User: The target is a bacterial lyase.

Target sequence: MATSPDGSLWVTLYGKGALLRVDPAAMKVVKEYALPAGRGGGPYAVTVDAAGIVWANEIATDTVVRLDPQTEQIRVFPLPSTGVGIRKLIVDAEGRLWYMGSHNGRLGVIE

Starting binder: GNLRVRETDIKDIRLIEKDPDMITLRITTADGKIYTVRLAADEALESPEDPFFYFLKRNGIID

This is the structural model for those sequences.
Amino acid sequence: MATSPDGSLWVTLYGKGALLRVDPAAMKVVKEYALPAGRGGGPYAVTVDAAGIVWANEIATDTVVRLDPQTEQIRVFPLPSTGVGIRKLIVDAEGRLWYMGSHNGRLGVIE
Amino acid sequence: GNLRVRETDIKDIRLIEKDPDMITLRITTADGKIYTVRLAADEALESPEDPFFYFLKRNGIID
């Protein structure tokens, strides 16, 4: 799970294929976002960049999803490889996203 | 703006700077790009499920 600058908590629902936005102070689910790969899509990693954009992967389709919480727009970026198995997305100080495929060992960068 | 996803192999990785809060790495990729990568030391790299973390550990970049 990951925390955005406004204090929202973001949780991936692996089996359901969704992102949850949670208000931890109210202990409430604010919204559930169905991700484009659908049920069984396997969203696993989630991170939030300094601009508040939420990033998650979808294991089943080898994609990264970009959610803008202000507009609620979702964009999908296919990975260059299949069978990648992203388990963590890391944001660097310049706002680049990094991953390494657990199944293929290759370094990925999104910029 | 336009976002691009690239995958490559690591040709070289070196620790440039390490302090309690931040790690600075220089990553040379097999496709010839050189990145200076600054990461928060405690949050970004403390995951047993992350193969990037294990790669850095095996190469002595982090403990």

Reply: All structures and binding outcomes here are computational estimates, and none has been measured.

User: Do Glu7 to Ser, Glu43 to His and Ala44 to Met make the binder less effective?

Reply: Yes, far less, by prediction, and no reliable pose emerges. In the starting design, binder Glu7 rests against target Pro80 and hydrogen-bonds to target Ser81 and Tyr99. Serine may be too short for that, though the two other loop mutations could contribute.

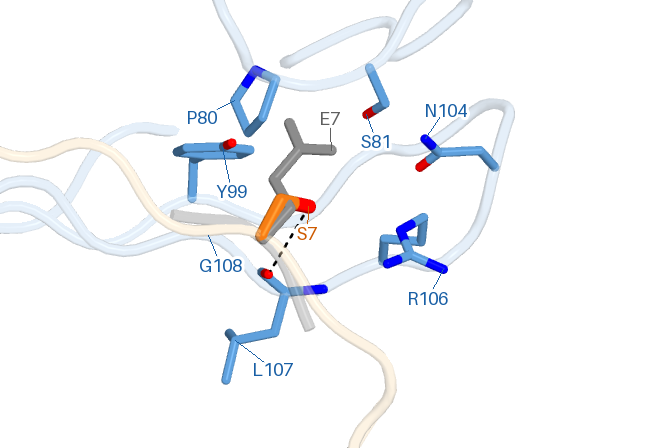
Glu7 to Ser near target Ser81 and Tyr99, with the old side chain gray, the new orange and target residues blue. Throughout, dashed lines are the polar contacts of just the one model drawn; the description keeps to bonds found in a majority of the models.

User: Do Glu7 to Lys, Asp9 to Gln and Glu49 to Ser weaken or strengthen binding?

Reply: They greatly weaken predicted binding, leaving the pose uncertain. Binder Asp9 normally forms a salt bridge with target Arg106. Removing that charge and placing a lysine nearby plausibly makes this patch less welcoming.

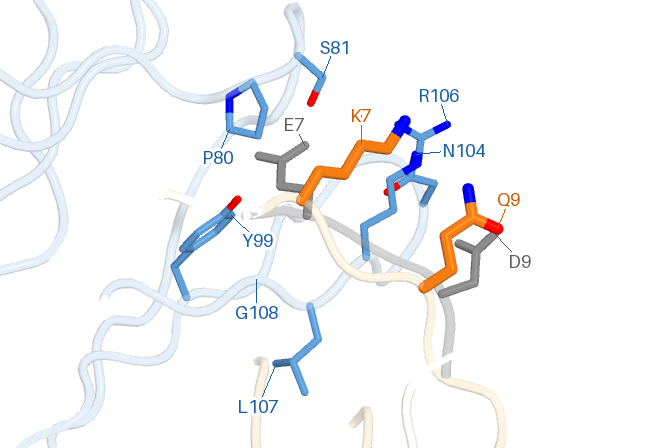
Glu7 to Lys and Asp9 to Gln, near target Tyr99 and Arg106.

User: How does Asp9 to Ser with Leu45 to Ile and Glu49 to Arg stack up against the running best?

Reply: It is predicted to fall behind the starting design. Ser9 reduces the salt bridge with target Arg106 to a hydrogen bond, and Arg49 loses contact with target Arg87, perhaps through repulsion. Neither residue at binder position 45 makes lasting contact.

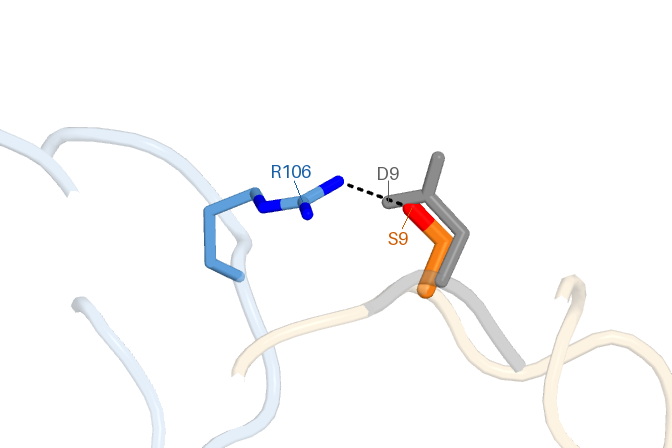
Asp9 to Ser, beside target Arg106.

User: Before Ser47 to Asp and Glu49 to Asp go on an order sheet, do they hurt binding?

Reply: No, they are predicted to help, and this becomes the running best. Binder loop position 47, previously without steady contact, forms a salt bridge with target Lys88, while Asp49 adds one with target Arg87. Short acidic side chains seem well placed for this basic pair.

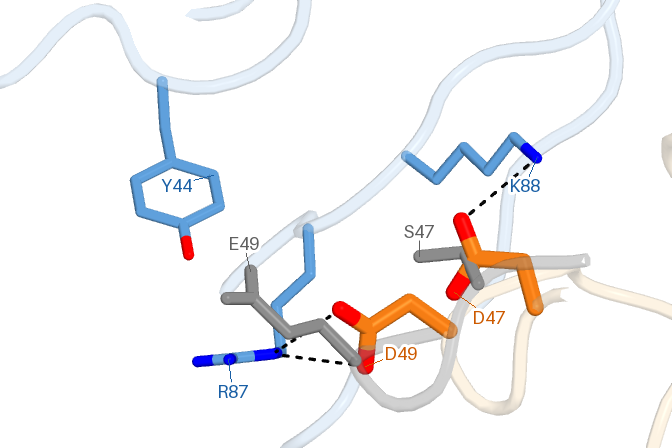
Ser47 to Asp and Glu49 to Asp, near target Arg87 and Lys88.

User: Is the binder less effective with Leu3 to Lys, Glu7 to Arg and Glu43 to Leu?

Reply: Yes, the prediction is much poorer, with no dependable pose. Leu3, on the binder's first strand, had packed against target Trp55 and Phe77, an aromatic surface that probably suits lysine less. Arg7 also replaces an acid near target Arg106.

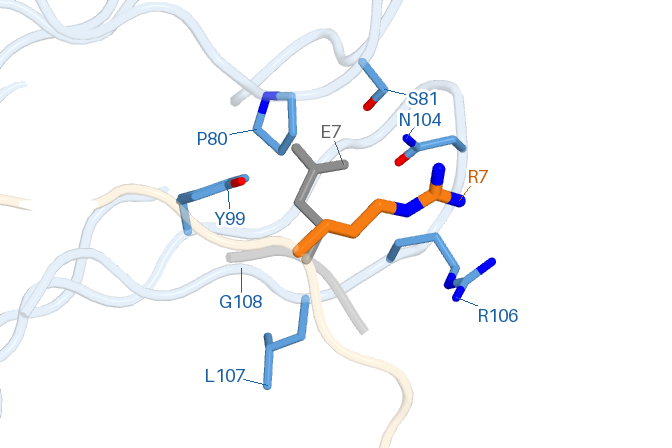
Glu7 to Arg, near target Ser81, Tyr99 and Arg106.

User: Do Arg4 to Glu, Thr36 to Ile and Val37 to Pro strengthen or weaken binding?

Reply: They strengthen predicted binding and are carried forward. Glu4 keeps the backbone hydrogen bond to target Glu111, and Pro37 sits against target Asp92 and Trp98 as valine did. Ile36 gives up a backbone bond to target Arg96, while binder Arg38 gains one to target Glu94. Proline may steady this loop, but its effect isn't isolated.

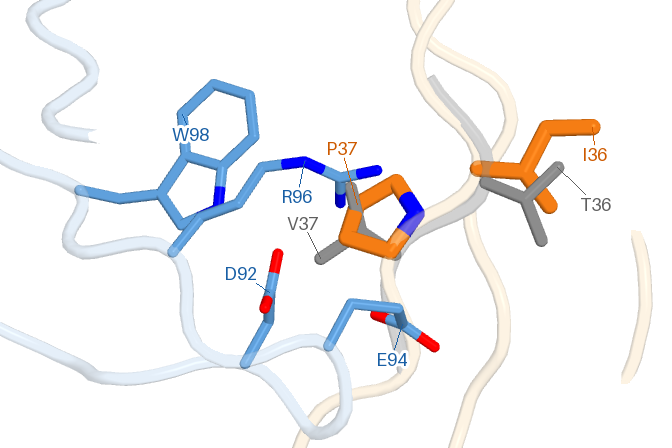
Thr36 to Ile and Val37 to Pro, near target Asp92, Glu94, Arg96 and Trp98.

User: Where does Glu7 to Arg with Ile10 to Val stand against the running best?

Reply: Far behind, in the prediction. Arg7 loses the hydrogen bonds to target Ser81 and Tyr99 and brings positive charge close to target Arg106. Val10 still contacts target Leu107, so position 7 is the likelier cause.

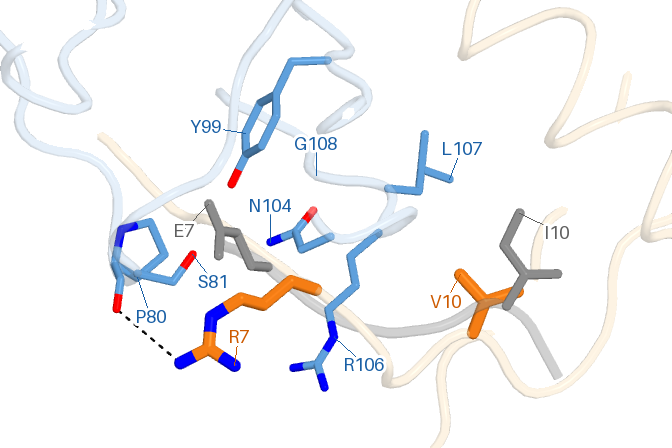
Glu7 to Arg and Ile10 to Val, near target Arg106 and Leu107.

User: Would Glu7 to Phe, Thr8 to Met and Tyr35 to Lys hurt binding?

Reply: Yes, predicted binding suffers badly, and the pose is unresolved. Phenylalanine cannot reproduce the glutamate's side-chain hydrogen bonds, and lysine lacks the ring that binder Tyr35 lays against target Arg96, Trp98 and Val109. Thr8 had bonded to target Leu107 through its backbone.

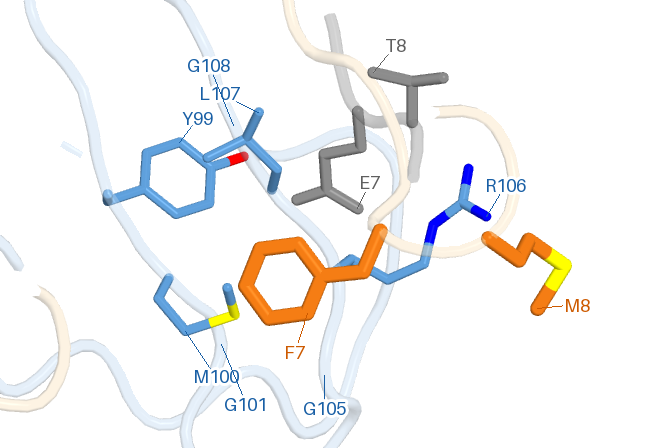
Glu7 to Phe and Thr8 to Met, overlaid on the earlier pose near target Tyr99, Arg106 and Leu107.

User: Do Asn2 to Ile, Leu3 to Thr and Asp50 to His leave the binder less effective?

Reply: No, it is predicted to be more effective, and becomes the running best. The pose shifts, with the first strand apparently sliding three residues along the target. Ile2, replacing an asparagine that made little contact, takes over from binder Val5 against target Pro80, Tyr99 and Ile110, a surface suited to hydrophobic side chains.

Thr3 leaves target Trp55 and Phe77 to pair its backbone with target Val109, and binder Glu4 moves to target Pro80 and Ser81, where Glu7 used to sit. Elsewhere, His50 packs against target Ile90.

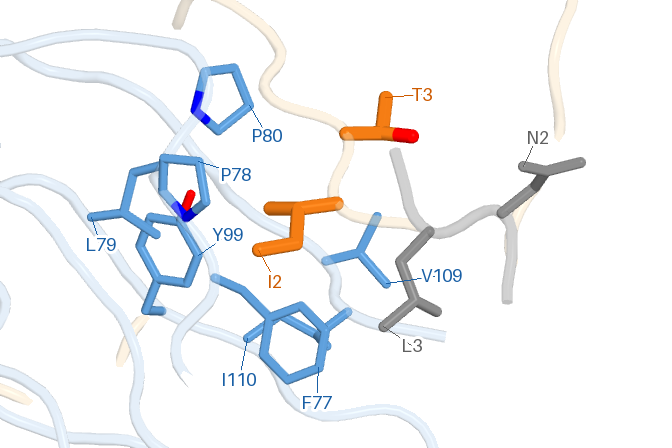
Asn2 to Ile and Leu3 to Thr, with the old binder overlaid on the new pose near target Pro80, Tyr99 and Ile110.

User: Is binding weaker or stronger with Glu46 to Arg and Phe55 to Pro?

Reply: Much weaker, as modelled. Neither original residue has steady target contact in this pose, and Pro55 actually gains one with target Met100, so the contacts explain little. Proline may distort the binder's helix, or Arg46 may offset its loop's negative charge.

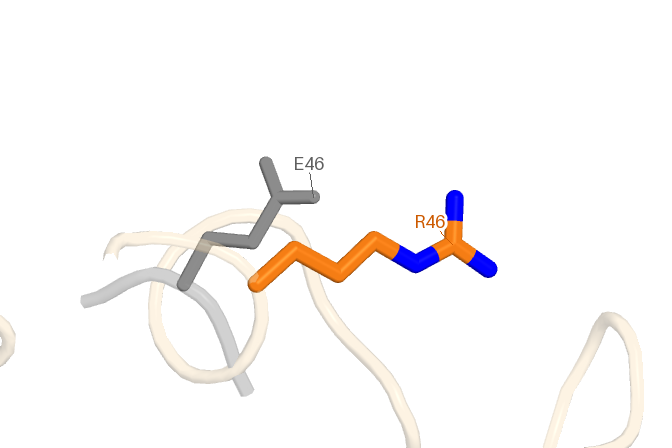
Glu46 to Arg, with no target residue close enough to draw.

User: How does Gly1 to Asn with Ile36 to Val and Leu39 to Lys compare with the running best?

Reply: It is predicted to trail by a wide margin. Asn1 keeps the backbone bond to target Glu111, and Val36 remains peripheral. Lys39 trades contact with target Asp92 for packing on target Ile90 and a hydrogen bond to target Val91's backbone. Partly burying its charge could be costly, but the contacts show no clear cause.

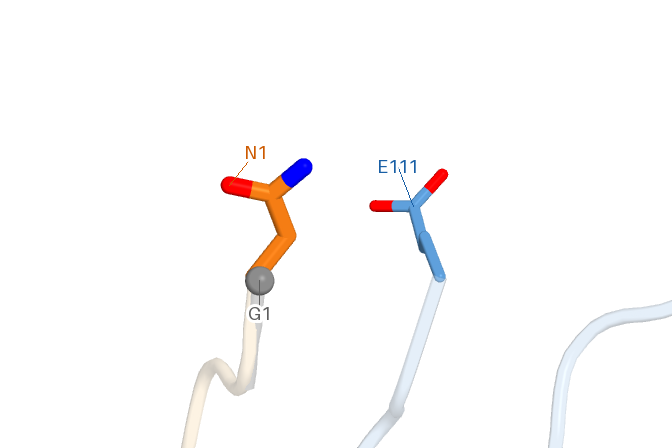
Gly1 to Asn, beside target Glu111.

User: Before ordering Arg6 to Pro, Leu25 to Ile and Asn59 to Phe, should I expect them to hurt binding?

Reply: No, the prediction improves, making this the running best. Pro6 keeps the packing against target Arg106 while removing a like charge beside it, a plausible source of the gain. Binder positions 25 and 59 make no steady target contact but could act through the fold, and binder Phe55 now reaches target Met100 and Leu107.

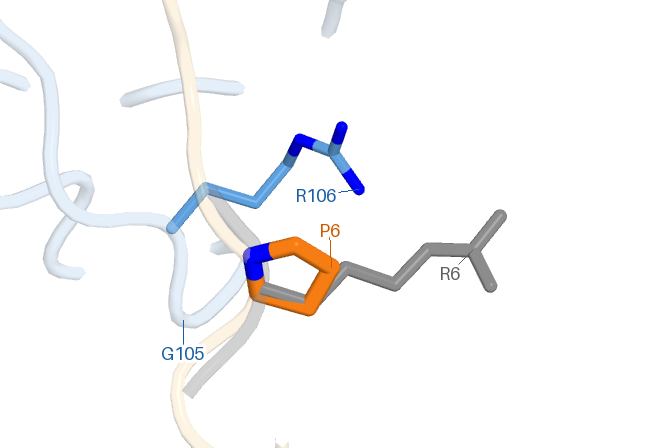
Arg6 to Pro, beside target Gly105 and Arg106.

User: Do Pro37 to Thr, Asp49 to Glu and Phe52 to Val render the binder less effective?

Reply: Yes, by prediction. Phe52, in the binder's helix, had packed against target Ile90, Trp98 and Leu107, and the smaller valine loses all three, probably leaving that hydrophobic patch poorly covered. Thr37 adds a hydrogen bond to target Asp92, and Glu49 moves from target Arg87 to Lys88.

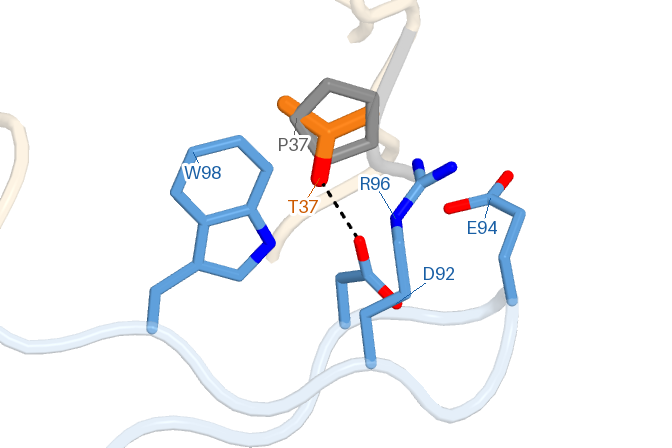
Pro37 to Thr, near target Asp92 and Trp98.

User: Do Glu7 to Ile, Leu39 to Ile and Glu43 to Leu weaken or strengthen binding?

Reply: They sharply weaken predicted binding. Ile7 keeps the backbone bond that position 7 now makes with target Gly105, Ile39 retains target Ile90 and Asp92, and position 43 was marginal already. Binder Arg38 loses its salt bridge with target Glu94, but these small changes don't readily explain the drop.

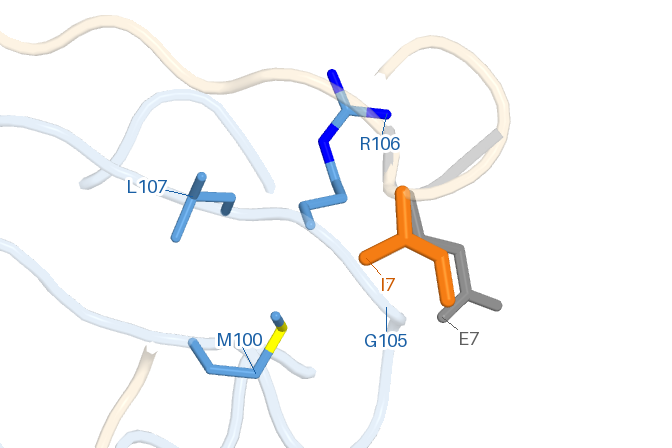
Glu7 to Ile, near target Met100 and Gly105.

User: How does Pro51 to Ile with Tyr54 to Phe measure up to the running best?

Reply: It comes out behind in the prediction. Ile51 keeps proline's contacts with target Lys88, Ile90, Trp98 and Tyr99 and adds Met100, while Phe54 loses tyrosine's faint contact with target Met100. Proline's rigidity just before the binder's helix may matter more than extra packing.

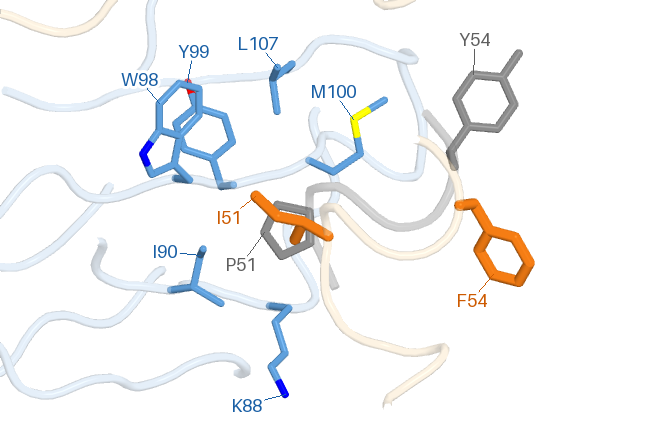
Pro51 to Ile and Tyr54 to Phe, near target Ile90, Trp98 and Met100.

User: Would Glu4 to Asp, Ile27 to Val and Pro51 to Gly hurt binding if I ordered them?

Reply: Yes, predicted binding suffers greatly. Asp4 preserves the bonds to target Ser81, Tyr99 and Arg106, and Val27 still touches target Trp98. Gly51 loses nearly all of proline's packing and adds flexibility, making it the likeliest cause.

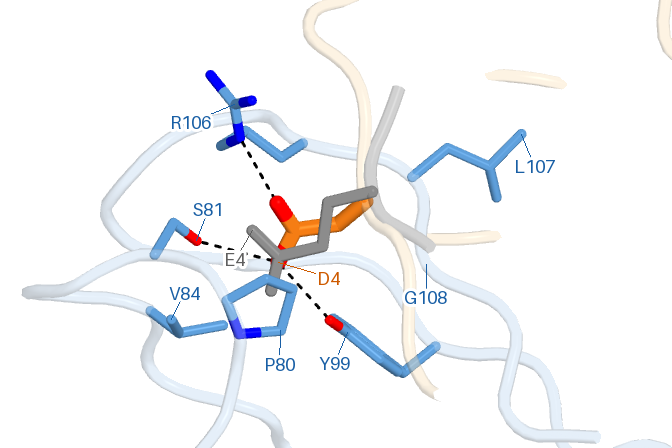
Glu4 to Asp, near target Ser81, Tyr99 and Arg106.

User: Which design is best overall, and what does this target want?

Reply: The design that introduces Arg6 to Pro, Leu25 to Ile and Asn59 to Phe is best, with a confidently modelled interface and far better predicted binding than the start.

Final binder: GITEVPETDIKDIRLIEKDPDMITIRITTADGKIYIPRLAADEALEDPDHPFFYFLKRFGIID

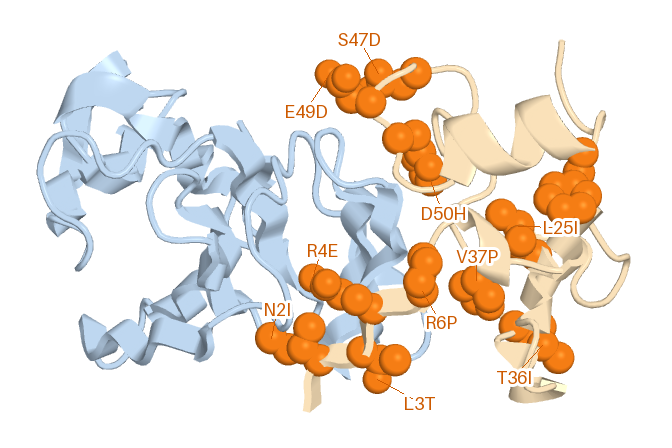
The final complex, with the target pale blue, the binder pale orange and side chains that differ from the start as orange spheres.

The predictions favor a first strand pairing its backbone with target Gly105, Leu107, Val109 and Glu111. It carries hydrophobic Ile2 against target Pro80, Tyr99 and Ile110, an acid facing target Ser81, Tyr99 and Arg106 (Glu4 in the final pose), and uncharged Pro6.

They also favor covering target Ile90, Trp98, Met100 and Leu107 with binder Tyr35, Pro37, Leu39, Pro51, Phe52 and Phe55. At the edges, binder Asp47 and Asp49 complement target Lys88 and Arg87, and binder Arg38 pairs with target Glu94.

They disfavor positive charge near target Arg106 or Arg87, shrinking binder Phe52, replacing Pro51 or Glu7, and proline within the helix. Since every design combines mutations, these individual preferences remain inferences.